# Substitutions in a minibinder against uroporphyrin-III C-methyltransferase

The target is uroporphyrin-III C-methyltransferase from Desulfovibrio.

Target sequence: MDIILRRVYAHDVEPAGIRVLVDRLWPRGISKSAALWDVWLKDIAPSDNLRKWFAHDEAKWPEFKERYFAELDAAPAAVAQLQTILRQNQTVILLYAAKDTEMNNAAALRGYIEEKAREN

Starting binder sequence: MIEFEEIEVTAPLYDDDFEYYGDGKRIDAEAAVDQYEDATVARFKYNGETYLGVILNDDQVIEGDNVRLKVYLVSRELSSEEVEELIRELLSR

Predicted starting complex, target first:
């Protein structure tokens, strides 16, 4: 099972897989008919206050991950839903809107899932 | 009947949903956001006043690294049912 990260505004050819939007908000400028995701897991996204505090500030990235992981630990129903999707599909694509392709919520979420897999 | 004002704004495409620009003015959204199936609803500070702002998902136009969109501003608090009624009314226009 592979977890791929992809920005919703990416212009290149999309890889095959189940597409999961992991943002809380509807991505700006994308119509309902143009929506490219199969599932929208908005409850797995970072809280509104955490997003506003982070504001894509690279200096805050380690603390953002720590705080987001704590939110995920407190949201077992949302995590279980994602884990069910991961068990049922060979390739899962996590979609996100953020401009920073390395320091974003989807990247943090993949790291959380991979860490939990190593713990058993 | 729910009364509203309509303004047109631009905003960056990245997930900073708190930054909007209306004709000659910056409009800041509060952190708490209510995401409906067809609309995003948040509190906006505009000219020192707080409004409930409704943004329809399908009523947005991508222009480079920005999006042009409308915000429907309501000057009073609305119940969840009133918000849903307003969204339905706006979608029917």
């Amino acid at each position: 099972m592979d977890i791929i990260l992809r920005r919703v505004y990416a212009h290149d050819v999309e890889p095959a897989g189940i597409r999961v939007l992991v943002d809380r908000l509807w991505p700006r400028g994308i119509s309902k008919s143009a929506a490219l995701w199969d599932v929208w897991l908005k409850d797995i996204a970072p809280s509104d206050n955490l997003r506003k505090w982070f504001a894509h500030d690279e200096a805050k990235w380690p603390e953002f991950k720590e705080r987001y992981f704590a939110e995920l630990d407190a949201a077992p129903a949302a995590v279980a839903q994602l884990q069910t999707i991961l068990r049922q599909n060979q390739t899962v694509i996590l979609l996100y809107a953020a401009k920073d392709t390395e320091m974003n919520n989807a990247a943090a979420l993949r790291g959380y899932i991979e860490e939990k897999a190593r713990e058993n | 009947m729910i009364e509203f004002e309509e303004i047109e704004v631009t905003a960056p495409l990245y997930d900073d949903d708190f930054e909007y620009y209306g004709d000659g003015k910056r409009i800041d959204a509060e952190a708490a956001v209510d995401q409906y199936e067809d609309a995003t609803v948040a509190r906006f500070k505009y000219n020192g006043e707080t409004y409930l702002g409704v943004i329809l998902n399908d009523d947005q136009v991508i222009e480079g690294d920005n999006v042009r969109l409308k915000v429907y501003l309501v000057s009073r608090e609305l119940s969840s049912e009133e918000v849903e009624e307003l969204i339905r009314e706006l979608l029917s226009r």

All structures and effects on binding described here are computed predictions, not experimental measurements.

(1) Once Glu30Ala+Ala31Lys is introduced, the starting design becomes a weaker predicted binder. Both original loop residues lie at the edge of the interface, grazing target Lys52, and the mutant cannot be placed reliably. A lysine at position 31 may be repelled by Lys52, although its effect is not separated from the removal of Glu30.

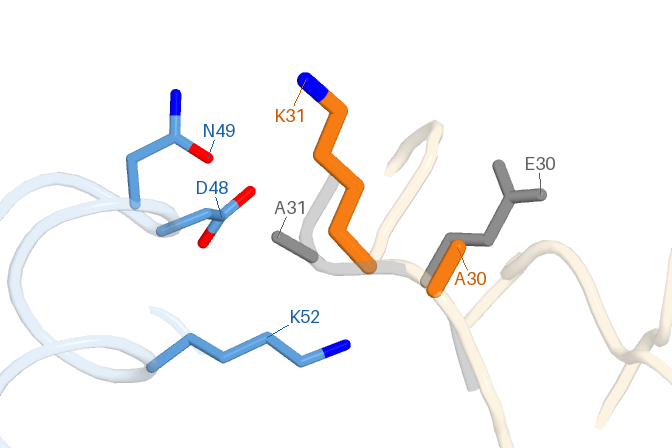
Glu30Ala+Ala31Lys laid onto the starting pose, with old side chains in gray, new ones in orange and target Asp48, Asn49 and Lys52 in blue. The close-ups each come from a single predicted structure, whose polar contacts are dashed; the text counts only contacts that most of the models share.

(2) The Ala31Ile+Ile62Val form is predicted to grip the target about as tightly as the running best, still the starting design. The larger Ile31 packs against target Asp48, Asn49 and Lys52, while Val62 preserves a strand contact with target Gly29. Losses elsewhere, including the salt bridge from binder Glu37 to target Lys32, may offset the added packing.

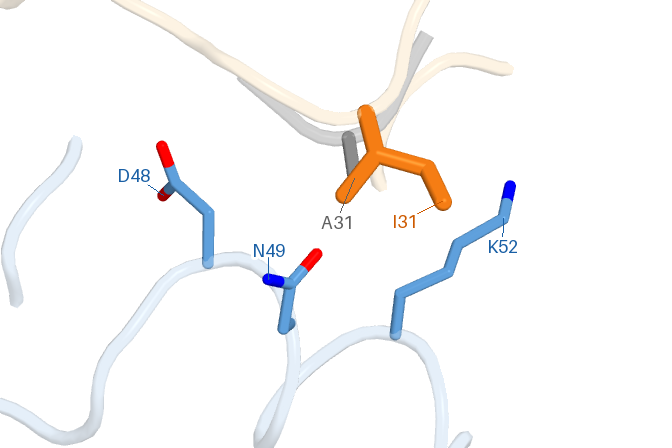
Ala31Ile beside target Asp48, Asn49 and Lys52.

(3) In the calculations, Tyr14Asp+Glu30Pro appears to be neutral. Loop residue Tyr14 only brushes the target, whereas Asp14 makes a backbone hydrogen bond to target Arg28. Binder Asp16 loses its own bond to that arginine, suggesting that contacts are merely redistributed. Pro30, like the glutamate, scarcely reaches target Lys52.

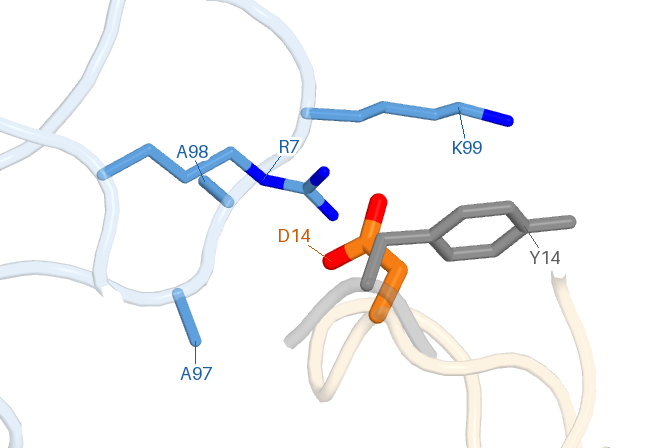
Tyr14Asp with target Arg7, Ala97, Ala98 and Lys99.

(4) The predicted grip of the Asp17Leu+Val67Asn mutant loosens greatly. In the running best, loop residue Asp17 rests on target Leu25 and forms salt bridges with target Arg28 and Arg51, while Val67 packs against Arg28 from a strand. The substitutions remove a charge at one site and make the other polar. With no dependable pose, it is unclear which change matters.

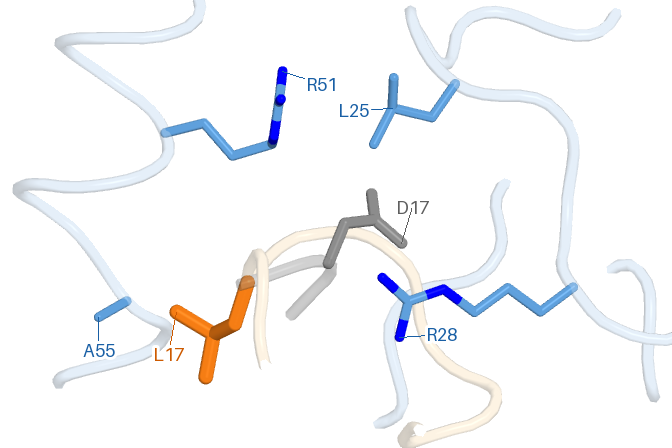
Asp17Leu among target Leu25, Arg28, Arg51 and Ala55.

(5) In terms of predicted binding, the Asp15Leu+Asp16Gln mutant is severely impaired. The original loop aspartates bond through their backbones to target Arg51 and Arg28, respectively, and Asp15 also hydrogen-bonds to target His56. The mutant has no reliable placement. Leucine offers no side-chain hydrogen bond, and removing both negative charges plausibly makes the loop a poorer match for this basic surface.

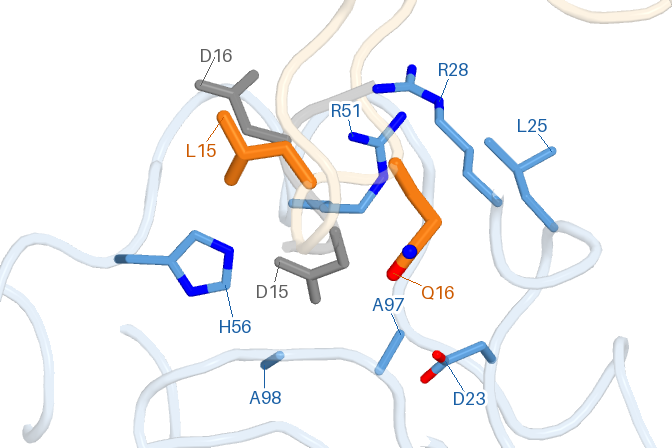
Asp15Leu+Asp16Gln near target Arg28, Arg51, His56 and Ala98.

(6) With Leu13Phe+Phe18Leu, the design becomes a weaker binder in the model. In the original loop, Leu13 lies against target Tyr9 and Arg28, and Phe18 against target Arg51 and Lys52. The exchange keeps both sites hydrophobic yet yields no trustworthy pose, suggesting that size or shape matters at one or both.

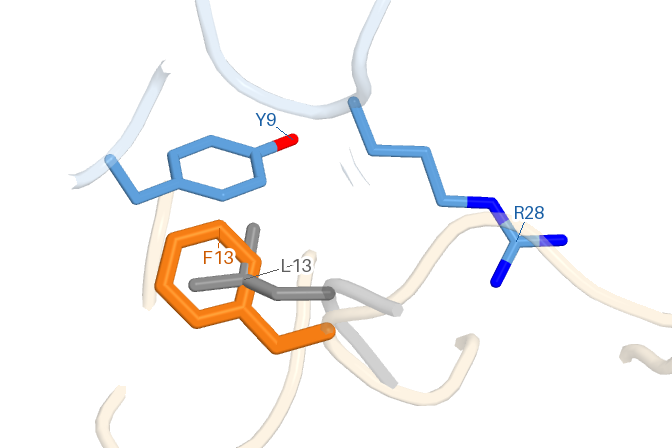
Leu13Phe beside target Tyr9 and Arg28.

(7) The Leu13Phe+Gln35Met form is expected to grip the target far less tightly. Strand residue Gln35 normally fits against target Leu25, Trp26 and Trp40 and hydrogen-bonds to the Trp26 backbone. Methionine has similar reach but lacks the amide for that bond. No convincing complex emerges, and the bulkier Phe13 may share responsibility.

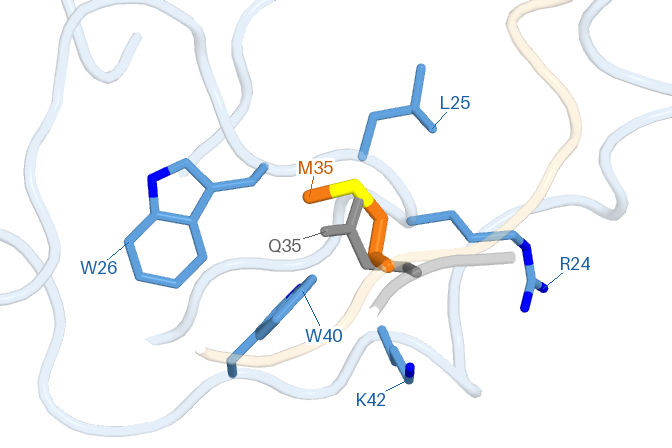
Gln35Met with target Leu25, Trp26, Trp40 and Lys42.

(8) According to the model, Pro12Glu+Gln35Phe appears to compromise binding. Strand residue Glu12 keeps the backbone bond to target Arg28 and adds a salt bridge to target Lys99. Phe35 packs against target Arg24, Leu25 and Lys42 but gives up the glutamine's contacts with target Trp26 and Trp40. Binder Asp15 also loses its original contacts, and together these losses probably outweigh the gains.

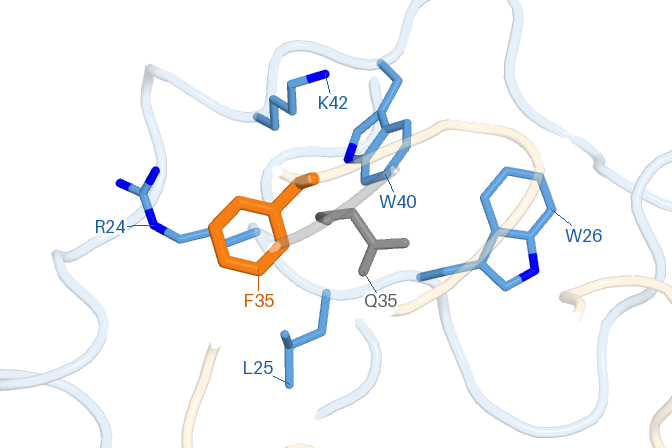
Gln35Phe among target Arg24, Leu25, Trp26, Trp40 and Lys42.

(9) The modelled grip of the Tyr20Phe+Ala31Val mutant neither tightens nor loosens appreciably. Without its hydroxyl, strand residue 20 loses a hydrogen bond to target Arg28 and most of its packing there. Val31 meanwhile reaches target Asp48, Asn49 and Lys52 better than alanine does, so a loss and a gain may cancel.

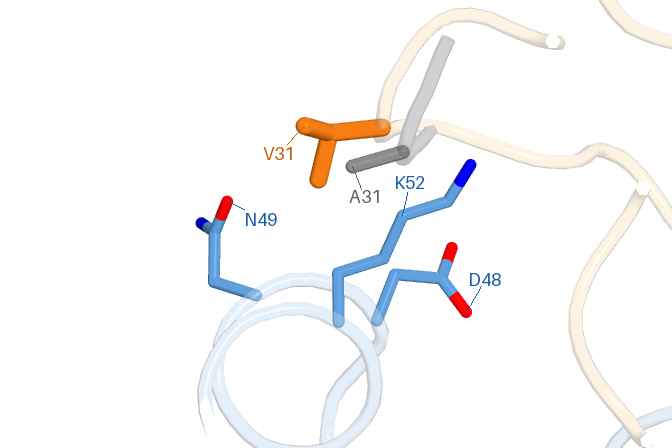
Ala31Val beside target Asp48, Asn49 and Lys52.

(10) Predicted binding of the Tyr20Phe+Ile62Phe mutant is greatly impaired. No reliable pose is found. Since Tyr20Phe is tolerated alongside Ala31Val, suspicion falls on position 62, where isoleucine lies against target Gly29 and an aromatic ring may not fit. An uncompensated loss of the Tyr20 bond to target Arg28 could also contribute.

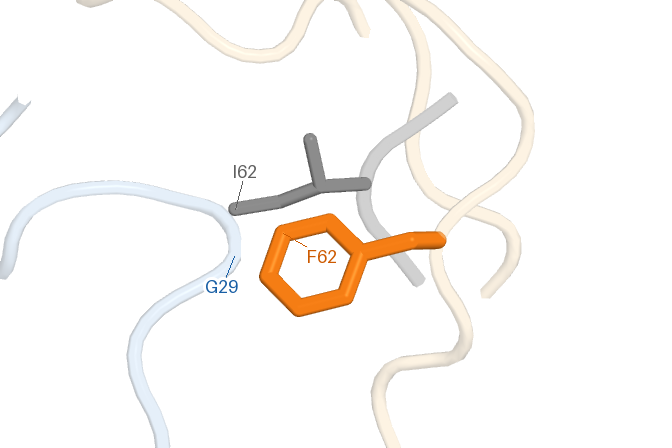
Ile62Phe next to target Gly29.

(11) Once Glu37Asp+Asp65Asn is introduced, the design is predicted to be neither a tighter nor a weaker binder. The shorter Asp37 loses the glutamate's salt bridge to target Lys32, and loop position 65 makes no lasting target contact in either form. The bridge seems dispensable, perhaps because binder Asp38 pairs with the same lysine.

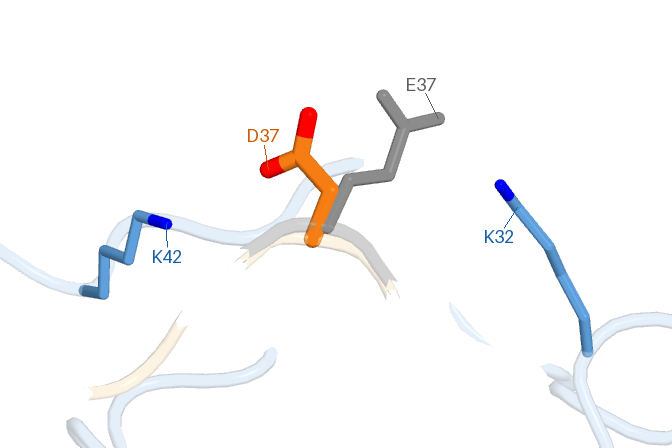
Glu37Asp with target Lys32 and Lys42.

(12) The Asp17Trp+Asn57Ile form is predicted to grip the target more tightly and becomes the running best. Trp17 keeps the contact with target Leu25 but forfeits the salt bridges to target Arg28 and Arg51. Loop residue Ile57 lies against target Trp26, as the asparagine did. More nonpolar surface against these hydrophobic residues may explain the gain, although neither substitution is tested alone. Both are carried forward.

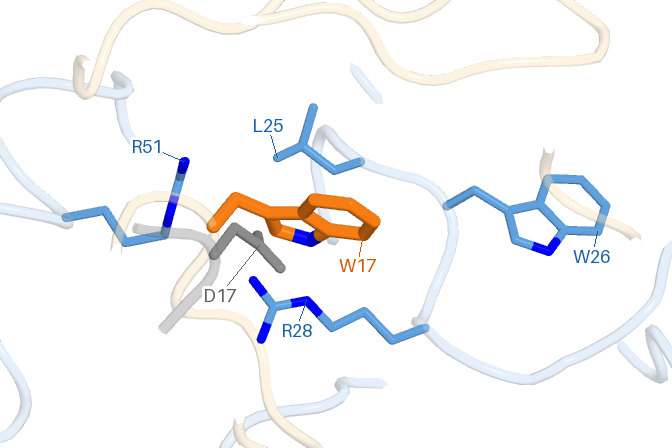
Asp17Trp among target Leu25, Trp26, Arg28 and Arg51.

(13) In the calculations, Ala31Val+Asn47Asp appears to be neutral against the new running best. Ala31 now packs against target Lys52, and valine extends this to target Asp48 and Asn49, while binder Tyr20 loses its hydrogen bond to target Arg28. Loop position 47 has no stable target contact before or after. Added packing at position 31 again brings no evident net benefit.

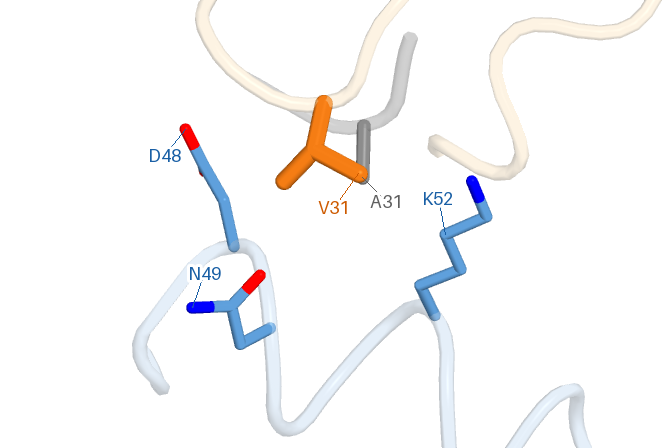
Ala31Val with target Asp48, Asn49 and Lys52.

(14) The computed grip of the Ala31Arg+Val33Met mutant loosens. Arg31 keeps the packing against target Lys52 and bonds to its backbone. Met33 still touches target Leu25 but loses the valine's backbone hydrogen bonds to target Arg24 and Asp48. Replacing the compact, branched valine may disturb the loop, and a positive charge near Lys52 may add to the cost.

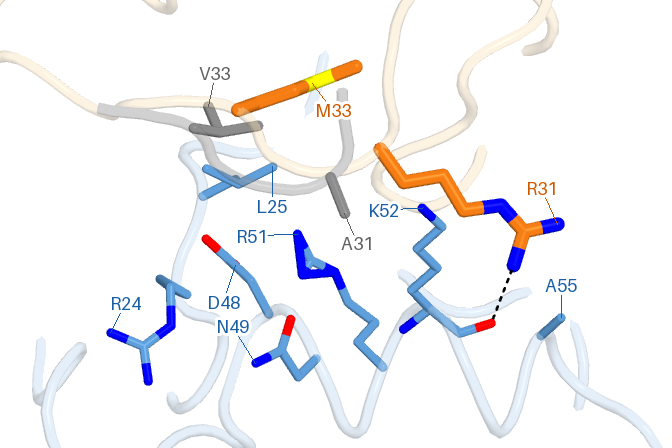
Ala31Arg+Val33Met near target Arg24, Leu25, Asp48 and Lys52.

(15) In predicted binding, the Asp38Met+Ile62Val mutant is essentially unchanged. Loop residue Met38 packs against target Lys32 in place of a salt bridge, and binder Glu37 trades its own bridge for a backbone hydrogen bond. Charge pairing with this lysine therefore seems replaceable. Val62 again maintains the contact with target Gly29.

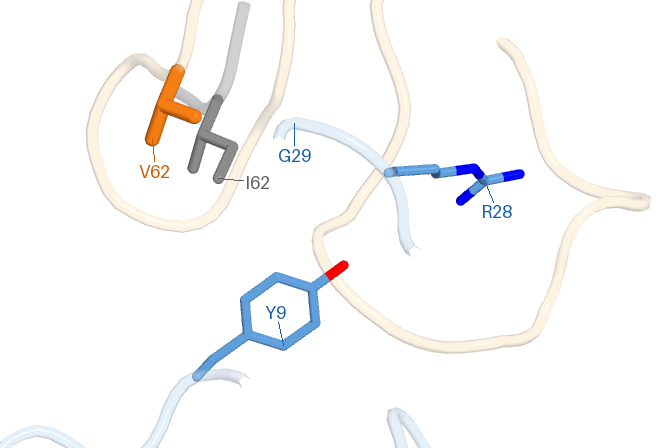
Ile62Val with target Tyr9, Arg28 and Gly29.

(16) Once Ala32Gly+Leu69Met is introduced, the design becomes a tighter predicted binder and the new running best. Ala32 only grazes target Asp48, whereas Gly32 forms a backbone hydrogen bond to it, possibly because the loop can adjust. Strand residue Met69 just reaches target Arg28, where leucine made no steady contact, and binder Asp15 gains a salt bridge to target Arg51. The share of each substitution is unresolved.

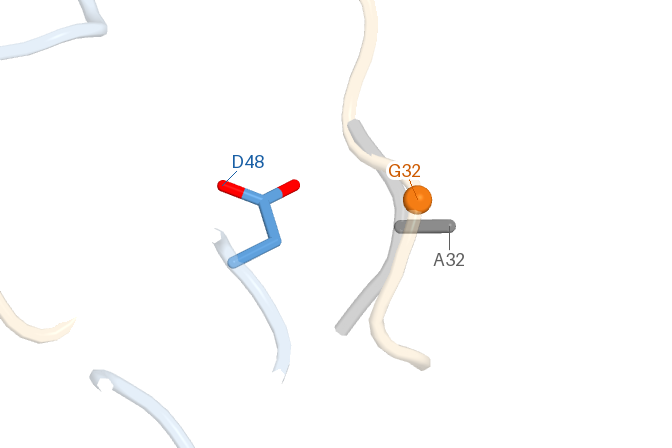
Ala32Gly beside target Asp48.

(17) The Tyr14Asp+Gly32Asp form grips the target more tightly in the model and takes over as the running best. Tyr14, by now resting against target His56, Ala98 and Lys99, gives way to an aspartate that packs against Lys99 and bonds to its backbone. Binder Ile62 also gains contact with target Tyr9. However, Asp32 loses the glycine's bond and brings a like charge near target Asp48, and binder Asp15 loses its salt bridge. The contacts do not fully explain the gain. As Tyr14Asp also appears in a neutral mutant, any benefit from it may depend on context.

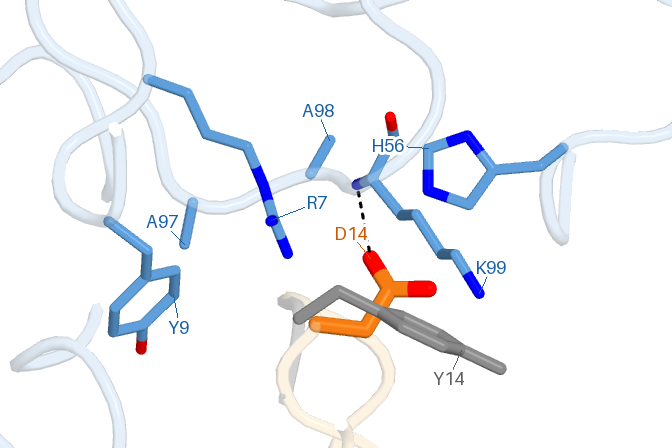
Tyr14Asp near target His56, Ala97, Ala98 and Lys99.

(18) According to the model, Trp17Ser+Phe18Pro appears to compromise binding. Ser17 makes a backbone bond to target Arg28 but lacks the tryptophan's packing against target Leu25 and Arg28. Pro18 loses the phenylalanine's contacts with target Arg51 and Lys52, and binder Asp15 and Asp16 lose backbone bonds to the target. Reduced aromatic packing and a loop distorted by proline are both plausible causes.

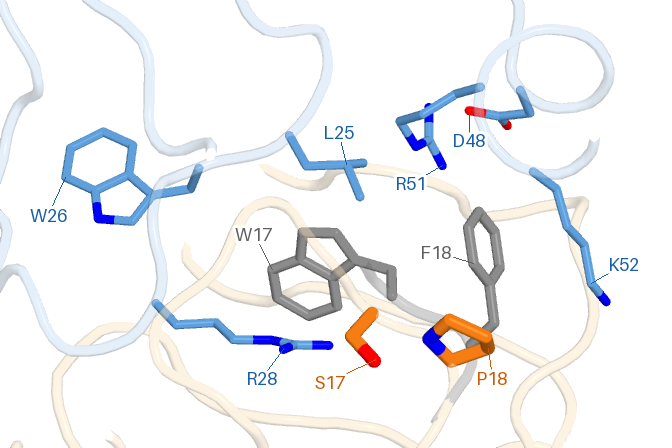
Trp17Ser+Phe18Pro among target Leu25, Arg28, Arg51 and Lys52.

The best design overall is mutant 17, which differs from the start by Tyr14Asp+Asp17Trp+Ala32Asp+Asn57Ile+Leu69Met. It is predicted to bind far better than the starting design, and its interface is modelled with confidence.

Final binder sequence: MIEFEEIEVTAPLDDDWFEYYGDGKRIDAEADVDQYEDATVARFKYNGETYLGVILIDDQVIEGDNVRMKVYLVSRELSSEEVEELIRELLSR

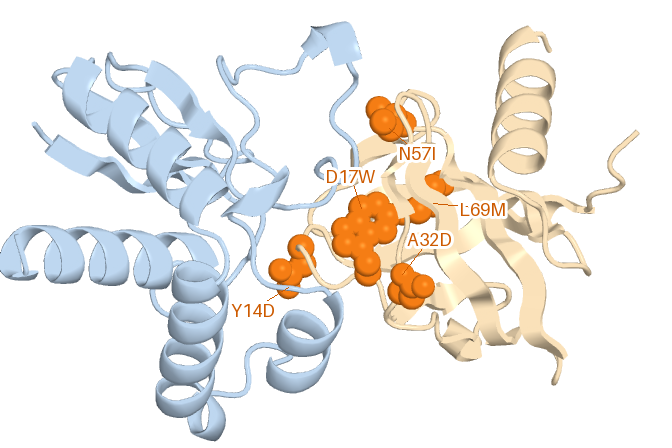
The final complex, with the target in pale blue, the binder in pale orange and side chains that differ from the start as orange spheres.

The predictions favor a binder that surrounds the target loop from Arg24 to Gly29 with nonpolar packing and hydrogen bonds. Binder Trp17 and Ile57, favored as a pair, cover target Leu25 and Trp26. Binder Gln35 supplies an amide for the Trp26 backbone, Val33 makes backbone bonds, and Tyr20 and Val67 lie against target Arg28. Toward target Arg51, Lys52, His56 and Lys99, the preferred binder loop has aspartates at 14 to 16, with leucine at 13 and phenylalanine at 18. Glycine or aspartate at 32 and methionine at 69 accompany predicted gains, though none is isolated.

The models tolerate alanine, valine or isoleucine at binder position 31, valine or isoleucine at 62, and loss of the salt bridges to target Lys32. With the caution that all substitutions come in pairs, they argue against a positive charge at 31, phenylalanine at 13 or 62, methionine at 33 and asparagine at 67. They likewise disfavor replacing Gln35, neutralizing Asp15 and Asp16 together, or removing the aromatic rings at 17 and 18.